Student: The site I'm looking at features a leucine at the very start of a helix, in a recombinase domain-containing protein from Methylobacterium oxalidis.

The target is: MSTKLTLAQMKARRLEPAVRELQASGVTSLVGLAKGLNGRGIPPVKGKGTWTVVEVARLLARFAPLKEAA

The starting nanobody is: QVQLQESGGGLVQAGGSLRLSCTTSGLSVSSADLSWFRQAPGEEREFVGAILAIDGSTDYADSVKGRFTISRDNAKNTFYLQMNSLKTEDTAVYYCAALGPPRRGPSGGFTYWGQGTQVTVSS

Predicted complex (target, then binder):
Amino acid sequence: MSTKLTLAQMKARRLEPAVRELQASGVTSLVGLAKGLNGRGIPPVKGKGTWTVVEVARLLARFAPLKEAA
Amino acid sequence: QVQLQESGGGLVQAGGSLRLSCTTSGLSVSSADLSWFRQAPGEEREFVGAILAIDGSTDYADSVKGRFTISRDNAKNTFYLQMNSLKTEDTAVYYCAALGPPRRGPSGGFTYWGQGTQVTVSS
Repeated sequence: MSTKLTLAQMKARRLEPAVRELQASGVTSLVGLAKGLNGRGIPPVKGKGTWTVVEVARLLARFAPLKEAA
Repeated sequence: QVQLQESGGGLVQAGGSLRLSCTTSGLSVSSADLSWFRQAPGEEREFVGAILAIDGSTDYADSVKGRFTISRDNAKNTFYLQMNSLKTEDTAVYYCAALGPPRRGPSGGFTYWGQGTQVTVSS
């Protein structure tokens, strides 16, 4: 693991399995992911409030699961 | 396969306007949550805004609210970022992204990304 990751980035990467679970169960929208994370009691990376569309979008952008574009 | 291609970037004076386009193929802009992000040199990629498939509603980062508008044109399979009242701090590479169904291996992020288009706002 690179020493470049911040604490916030490390916290975001720890949430990837929970997001994967929601997506595997059929949740494919920003609203749905926000609801799923909130329903599981998982706090946002900043630790305050609940997940919103904006916070979910920020979380997803930190993941690196995509193949390079052709 | 799904591809996203940004266009419309360029050099613009502060206070000016610019419209970015993201043309999609292999998915419908009406069936996916779509987002714009930007990244300035030395910074993390920053959320700009999103348009939701379910109802076409939009949401924006506080730094661009009131100045930027996202829209889509289903007939052209394209969505847009209209940027008004541009500031030098809006200088960045802008990326479009789409959240599609989790297919073909790992998910946990936006499924598809464009390659980016440069926007430079001069004083």

How do they meet?

Tutor: That leucine, the target's Leu30, touches binder Asp33, Leu52 and Leu99, while the nanobody's framework lies along another helix. Numbering is sequential along each chain, not by an antibody scheme. All structures and outcomes here are predictions, and nothing is measured.

Student: The first trial changes the binder's aspartate 59 to asparagine, in CDR2, where it rests on target Val54. Is predicted affinity intact?

Tutor: It actually increases, making this the current lead. Asn59 keeps that contact, and a neutral amide probably suits the nonpolar valine better than a charge does.

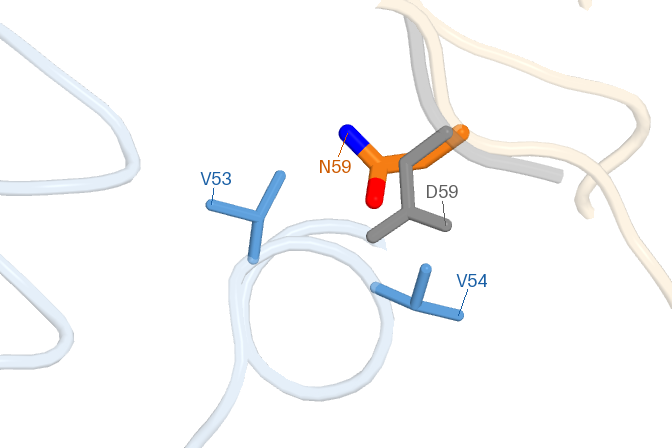
Aspartate 59 to asparagine near target Val53 and Val54, with the old side chain gray, the new one orange and the target's residues blue. Here and below, any dashes link polar atoms that lie close in one sampled model; the description keeps to bonds found in a majority of the models.

Student: Next come aspartate 33 to serine, in CDR1, and asparagine 59 back to aspartate. Asp33 touches target Ser29 and Leu30 and hydrogen-bonds to Leu30's backbone. What is the predicted consequence?

Tutor: Greatly reduced binding, with no reliable pose. The starting design docks with Asp59, so suspicion falls on Ser33.

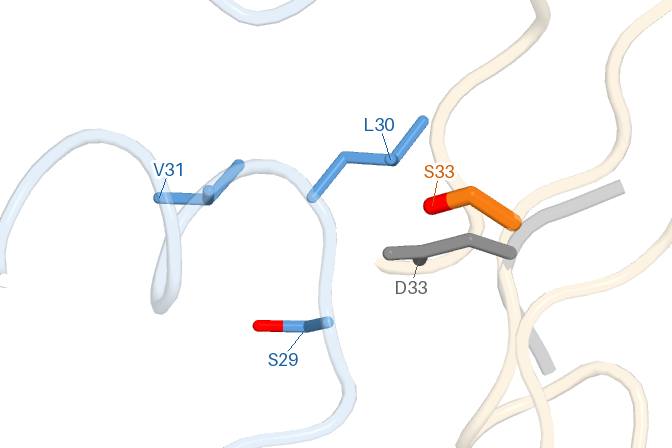
Aspartate 33 to serine, with target Ser29, Leu30 and Val31.

Student: Would aspartate 33 to tyrosine, alone at that hydrogen-bonding position, bind less well than the current lead?

Tutor: Yes, far less well in the prediction, and the pose is again uncertain. A helix's first turn exposes backbone NH groups, which aspartate's short, negative side chain probably satisfies as a bulky ring cannot.

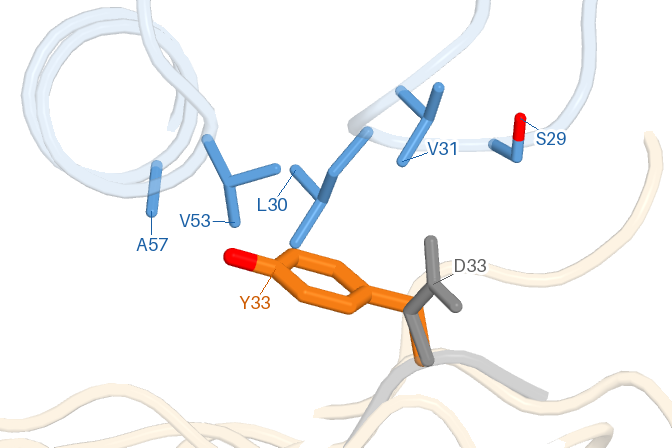
Aspartate 33 to tyrosine, laid onto the earlier design's pose, near target Ser29, Leu30 and Val31.

Student: CDR3's Gly100 only grazes target Thr28. Is binding diminished with glycine 100 to arginine?

Tutor: No, predicted binding is about the same. Arg100 finds no lasting partner on the target, and Gly100 stays.

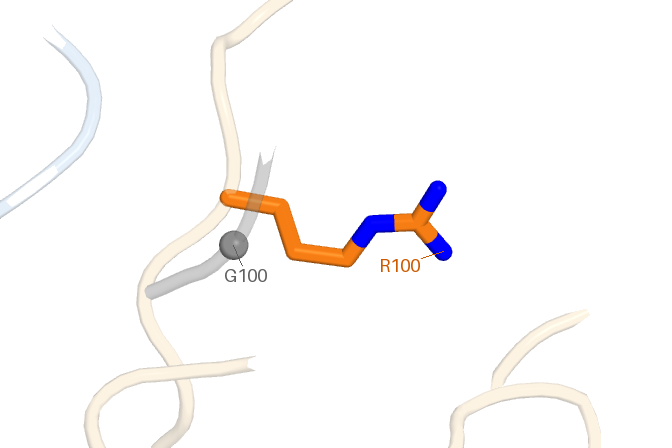
Glycine 100 to arginine, with no target residue close enough to draw.

Student: How does pairing asparagine 59 to aspartate with glycine 109 to alanine alter recognition? Asn59 sits on target Val54, and Gly109, in CDR3, brushes target Gln23, Leu60 and Phe63.

Tutor: Predicted recognition worsens. Both positions keep their contacts, though binder Trp113 leaves target Ala61. Undoing the earlier gain at 59 could suffice, so alanine's share is unclear.

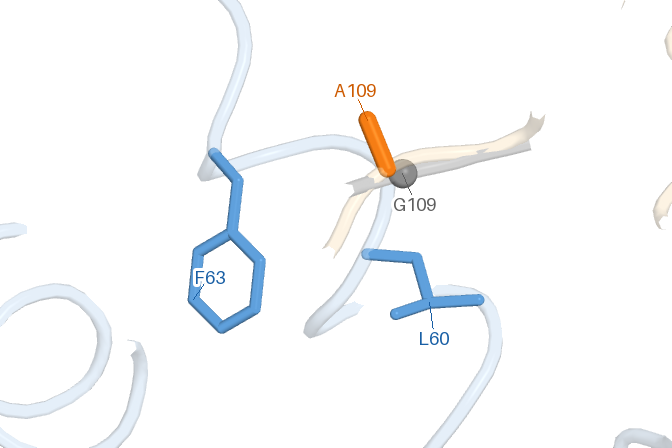
Glycine 109 to alanine, with target Leu60 and Phe63.

Student: Gly108's backbone hydrogen-bonds to target Gln23. Up, down or flat for glycine 108 to aspartate?

Tutor: Flat, as computed, so it is not kept. The hydrogen bond goes, and Asp108 merely skims target Arg20 without forming a salt bridge.

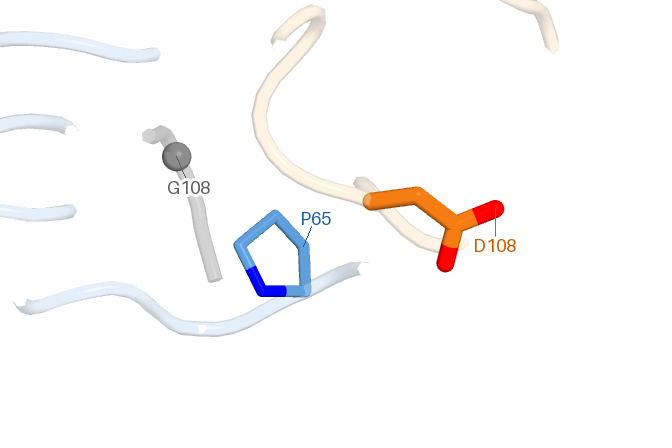
Glycine 108 to aspartate, with the old binder laid onto the new pose and target Pro65 drawn.

Student: In CDR3, Leu99 covers target Thr28, Ser29 and Leu30, and Phe110 covers Ala57 and Leu60. Do leucine 99 to histidine and phenylalanine 110 to lysine together leave affinity intact?

Tutor: Yes, predicted affinity holds, though neither is adopted. The pose shifts: His99 meets target Leu30 and Leu60, while Lys110 has no stable contact. New contacts from binder Phe37 to target Arg58 and from binder Gly109 to target Gln23 may compensate.

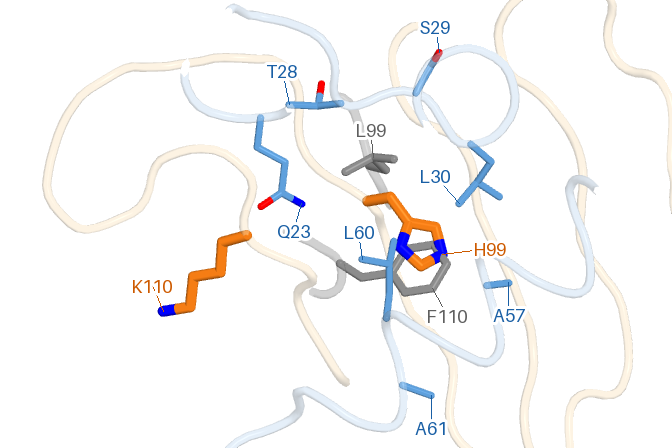
Leucine 99 to histidine and phenylalanine 110 to lysine, near target Thr28, Leu30, Ala57 and Leu60.

Student: Summarise the effect of leucine 52 to isoleucine with proline 106 to asparagine. Leu52, in CDR2, touches target Val53; Pro106, in CDR3, has no regular partner.

Tutor: Essentially unaltered binding is predicted, and the current lead stands. Ile52 reaches target Leu30 and Val53, a similar hydrophobe doing similar work, while Asn106 hardly reaches Arg20.

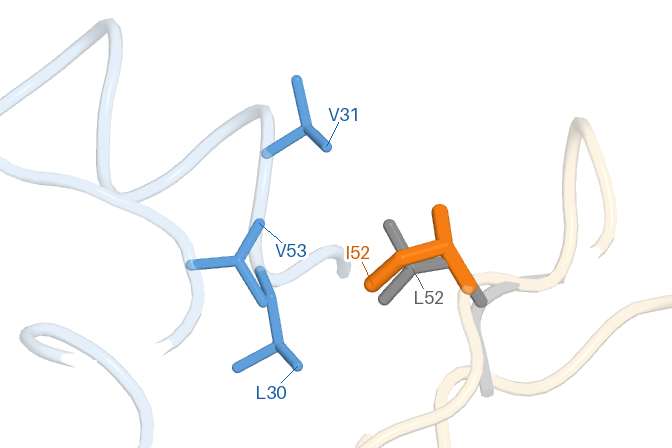
Leucine 52 to isoleucine, with target Leu30, Val31 and Val53.

Student: Would alanine 53 to serine plus glycine 108 to alanine bind less well? Ala53, in CDR2, makes no consistent contact, and Gly108 has its bond to target Gln23.

Tutor: No, the pair is predicted to bind better and becomes the current lead. Ala108 nestles against target Val19, Arg20 and Phe63, and Gly109's backbone takes over the bond to Gln23. Ser53 still lacks a partner, so the new methyl is the likelier cause, though it is not isolated.

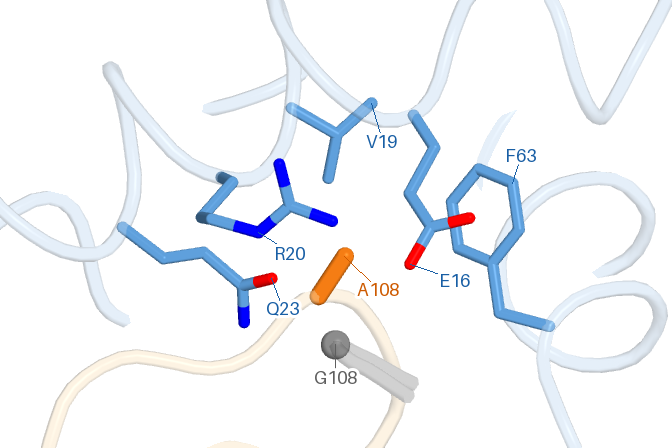
Glycine 108 to alanine, with target Val19, Arg20, Gln23 and Phe63.

Student: With Gly109 now bonded to target Gln23, does glycine 109 to arginine diminish binding?

Tutor: Yes, predicted binding is diminished. Arg109 lies against target Phe63, but the hydrogen bond disappears and binder Ala108 and Phe110 lose contacts, suggesting a displaced loop.

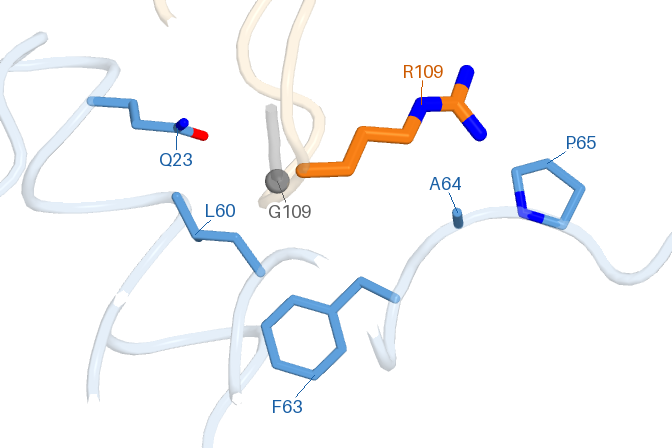
Glycine 109 to arginine, with target Gln23, Leu60 and Phe63.

Student: How do asparagine 59 to phenylalanine and proline 106 to alanine alter recognition? Asn59 touches target Val54, and Pro106 remains unengaged.

Tutor: Modelled recognition improves, and both enter the current lead. Phe59 spans target Val53 and Val54, and binder Glu44 hydrogen-bonds to target Gln9. Covering two valines with a ring plausibly helps, although Ala106, still without a partner, could affect the loop's shape.

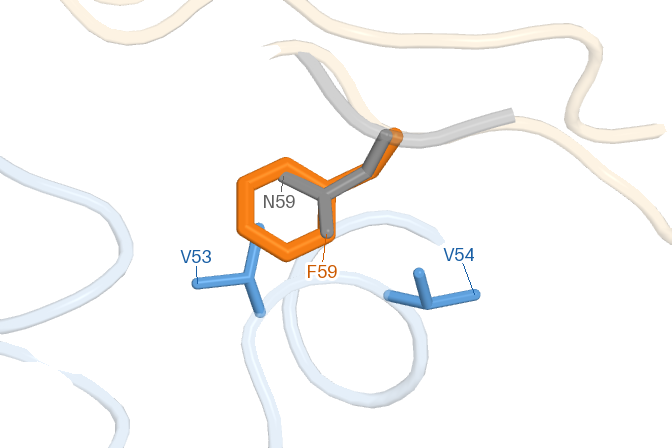
Asparagine 59 to phenylalanine, with target Val53 and Val54.

Student: Up, down or flat for glycine 109 to glutamate, at the backbone link to target Gln23?

Tutor: Sharply down, in the prediction. Glu109 gives up that link and puts a charge against target Phe63 and Ala64, probably a poor exchange.

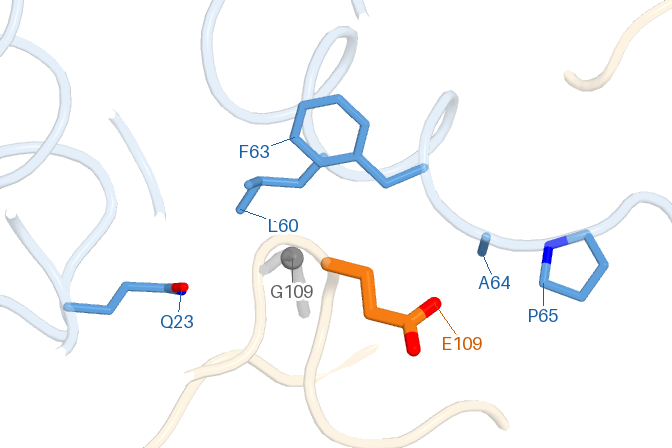
Glycine 109 to glutamate, with target Gln23, Phe63 and Ala64.

Student: Does glycine 109 to glutamine, an uncharged substitution at the same link, leave affinity intact?

Tutor: No, predicted affinity drops steeply. Gln109 only brushes target Gln23, without the bond, so charge alone cannot explain this position.

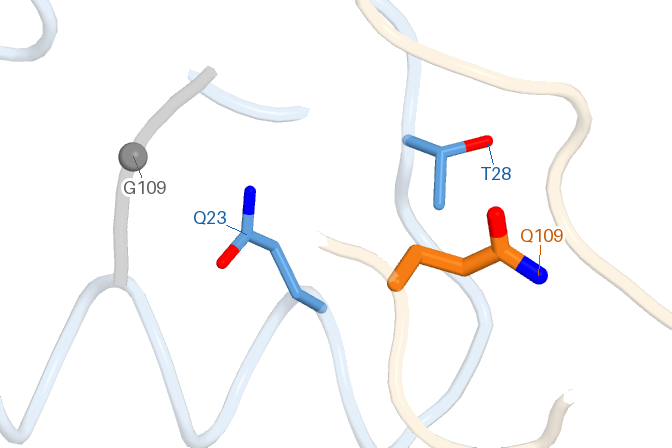
Glycine 109 to glutamine, with the old binder laid onto the new pose, near target Gln23 and Thr28.

Student: What follows from aspartate 33 to asparagine with phenylalanine 110 to tyrosine? Asp33 bonds to target Leu30's backbone, and Phe110 touches target Leu30, Ala57 and Leu60.

Tutor: Much weaker predicted binding. Asn33 loses its hold, Tyr110 trades Leu30 for Ala61, and binder Phe37, Leu52 and Phe59 each shed a contact. Losing aspartate's charge at the helix start would fit the earlier trials, but tyrosine may contribute.

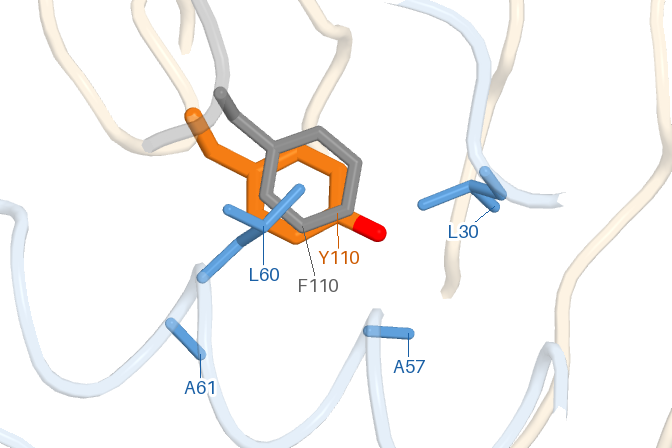
Phenylalanine 110 to tyrosine, with target Leu30, Ala57, Leu60 and Ala61.

Student: Would glycine 109 to alanine, alone this time, bind less well than the current lead with its bond to target Gln23?

Tutor: Yes, less well, as modelled. Ala109 touches target Phe63 but loses the bond. Since even a methyl costs something, the loop probably needs glycine's compactness or backbone freedom.

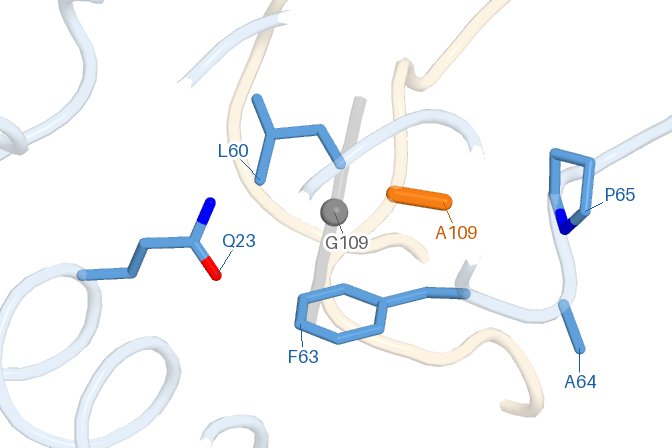
Glycine 109 to alanine, with target Gln23, Leu60 and Phe63.

Student: Ala108 sits against target Val19, Arg20 and Phe63. Is binding diminished by alanine 108 to valine?

Tutor: Yes, it is predicted to weaken. Val108 keeps those partners and adds target Glu16, so the contacts don't explain the loss. Perhaps a branched side chain strains the loop.

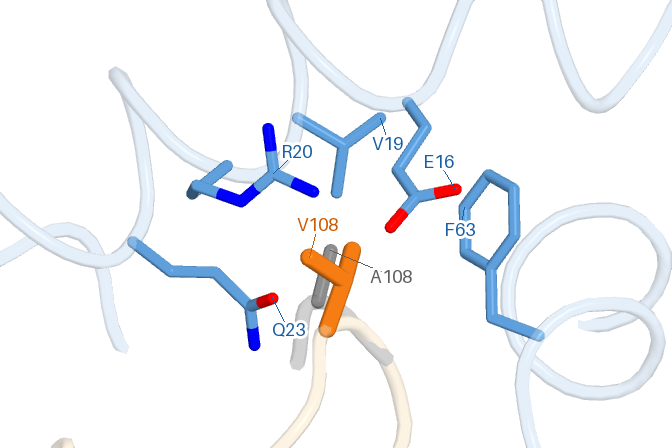
Alanine 108 to valine, with target Glu16, Val19, Arg20 and Phe63.

Student: How does phenylalanine 59 to aspartate alter recognition, given the ring's contacts with target Val53 and Val54?

Tutor: Computed recognition worsens. Asp59 reaches only Val54, consistent with this patch preferring nonpolar cover to a carboxylate.

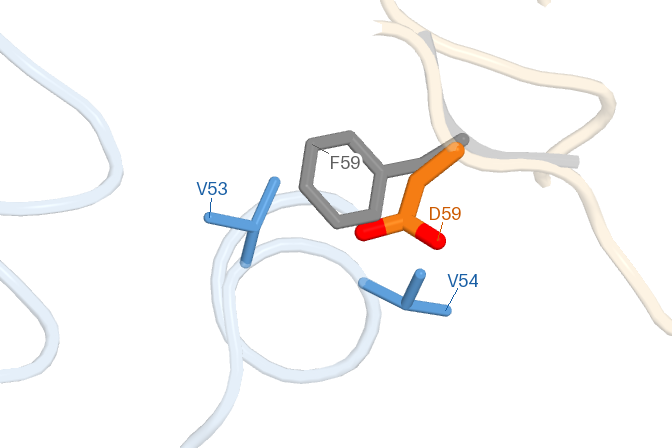
Phenylalanine 59 to aspartate, with target Val53 and Val54.

Student: Leu99 now touches target Thr28, Ser29, Leu30 and Leu60. Up, down or flat for leucine 99 to phenylalanine?

Tutor: Far down, by prediction, even though Phe99 keeps those contacts and adds target Gln23 and Leu33. The ring may crowd a space that fits leucine.

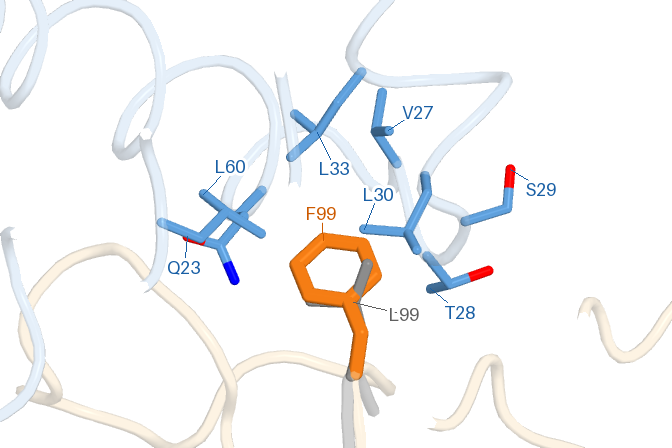
Leucine 99 to phenylalanine, with target Gln23, Thr28, Leu30, Leu33 and Leu60.

Student: Do aspartate 33 to isoleucine and leucine 99 to isoleucine, both touching target Ser29 and Leu30, leave affinity intact?

Tutor: No, predicted affinity falls heavily, and no dependable pose emerges. Isoleucine's side chain cannot replace Asp33's hydrogen bond, which may be explanation enough; Ile99's effect cannot be separated.

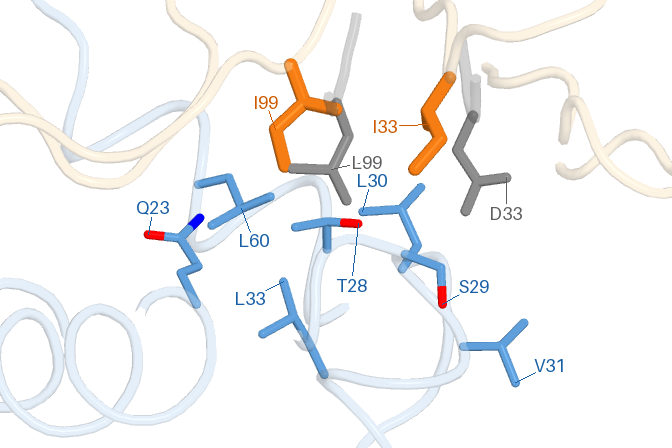
Leucine 99 to isoleucine and aspartate 33 to isoleucine, near target Thr28, Ser29, Leu30 and Leu60.

Student: Which design is best overall?

Tutor: The one carrying Ser53, Phe59, Ala106 and Ala108. It is predicted to bind far better than the start, with moderate confidence in its interface.

Its sequence is: QVQLQESGGGLVQAGGSLRLSCTTSGLSVSSADLSWFRQAPGEEREFVGAILSIDGSTFYADSVKGRFTISRDNAKNTFYLQMNSLKTEDTAVYYCAALGPPRRGASAGFTYWGQGTQVTVSS

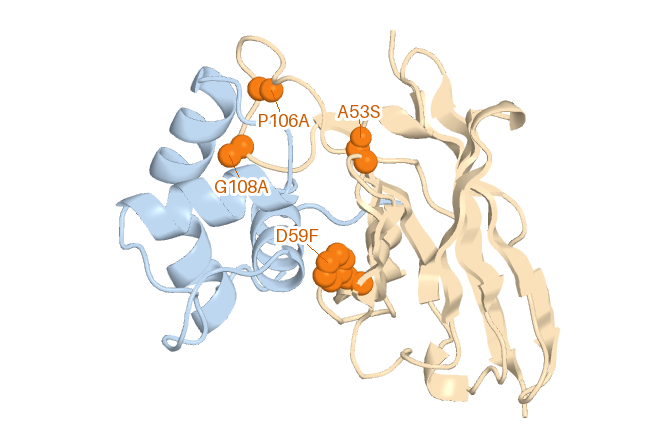
The final complex, with the target pale blue, the binder pale orange and side chains that differ from the start as orange spheres.

Student: So what does this target want from a binder?

Tutor: The predictions favor aspartate at binder position 33, bonding to target Leu30's backbone, and leucine at 99 beside it. They favor phenylalanine at 59 over the target's valines, alanine at 108 against target Val19, Arg20 and Phe63, and glycine at 109, bonding to target Gln23. Binder Leu52 and Phe110 add nonpolar packing, though their identities look less strict. The framework's Phe37, Phe47 and Trp113 line the target helix around Ala57 and Ala61, and its Glu44 forms a salt bridge with target Arg62, but no trial varies them.

The predictions argue against replacing Asp33 or Gly109, putting aspartate at 59, or enlarging 108 to valine or 99 to phenylalanine. At those two positions, extra contacts come with weaker predicted binding, so fit appears to matter more than bulk.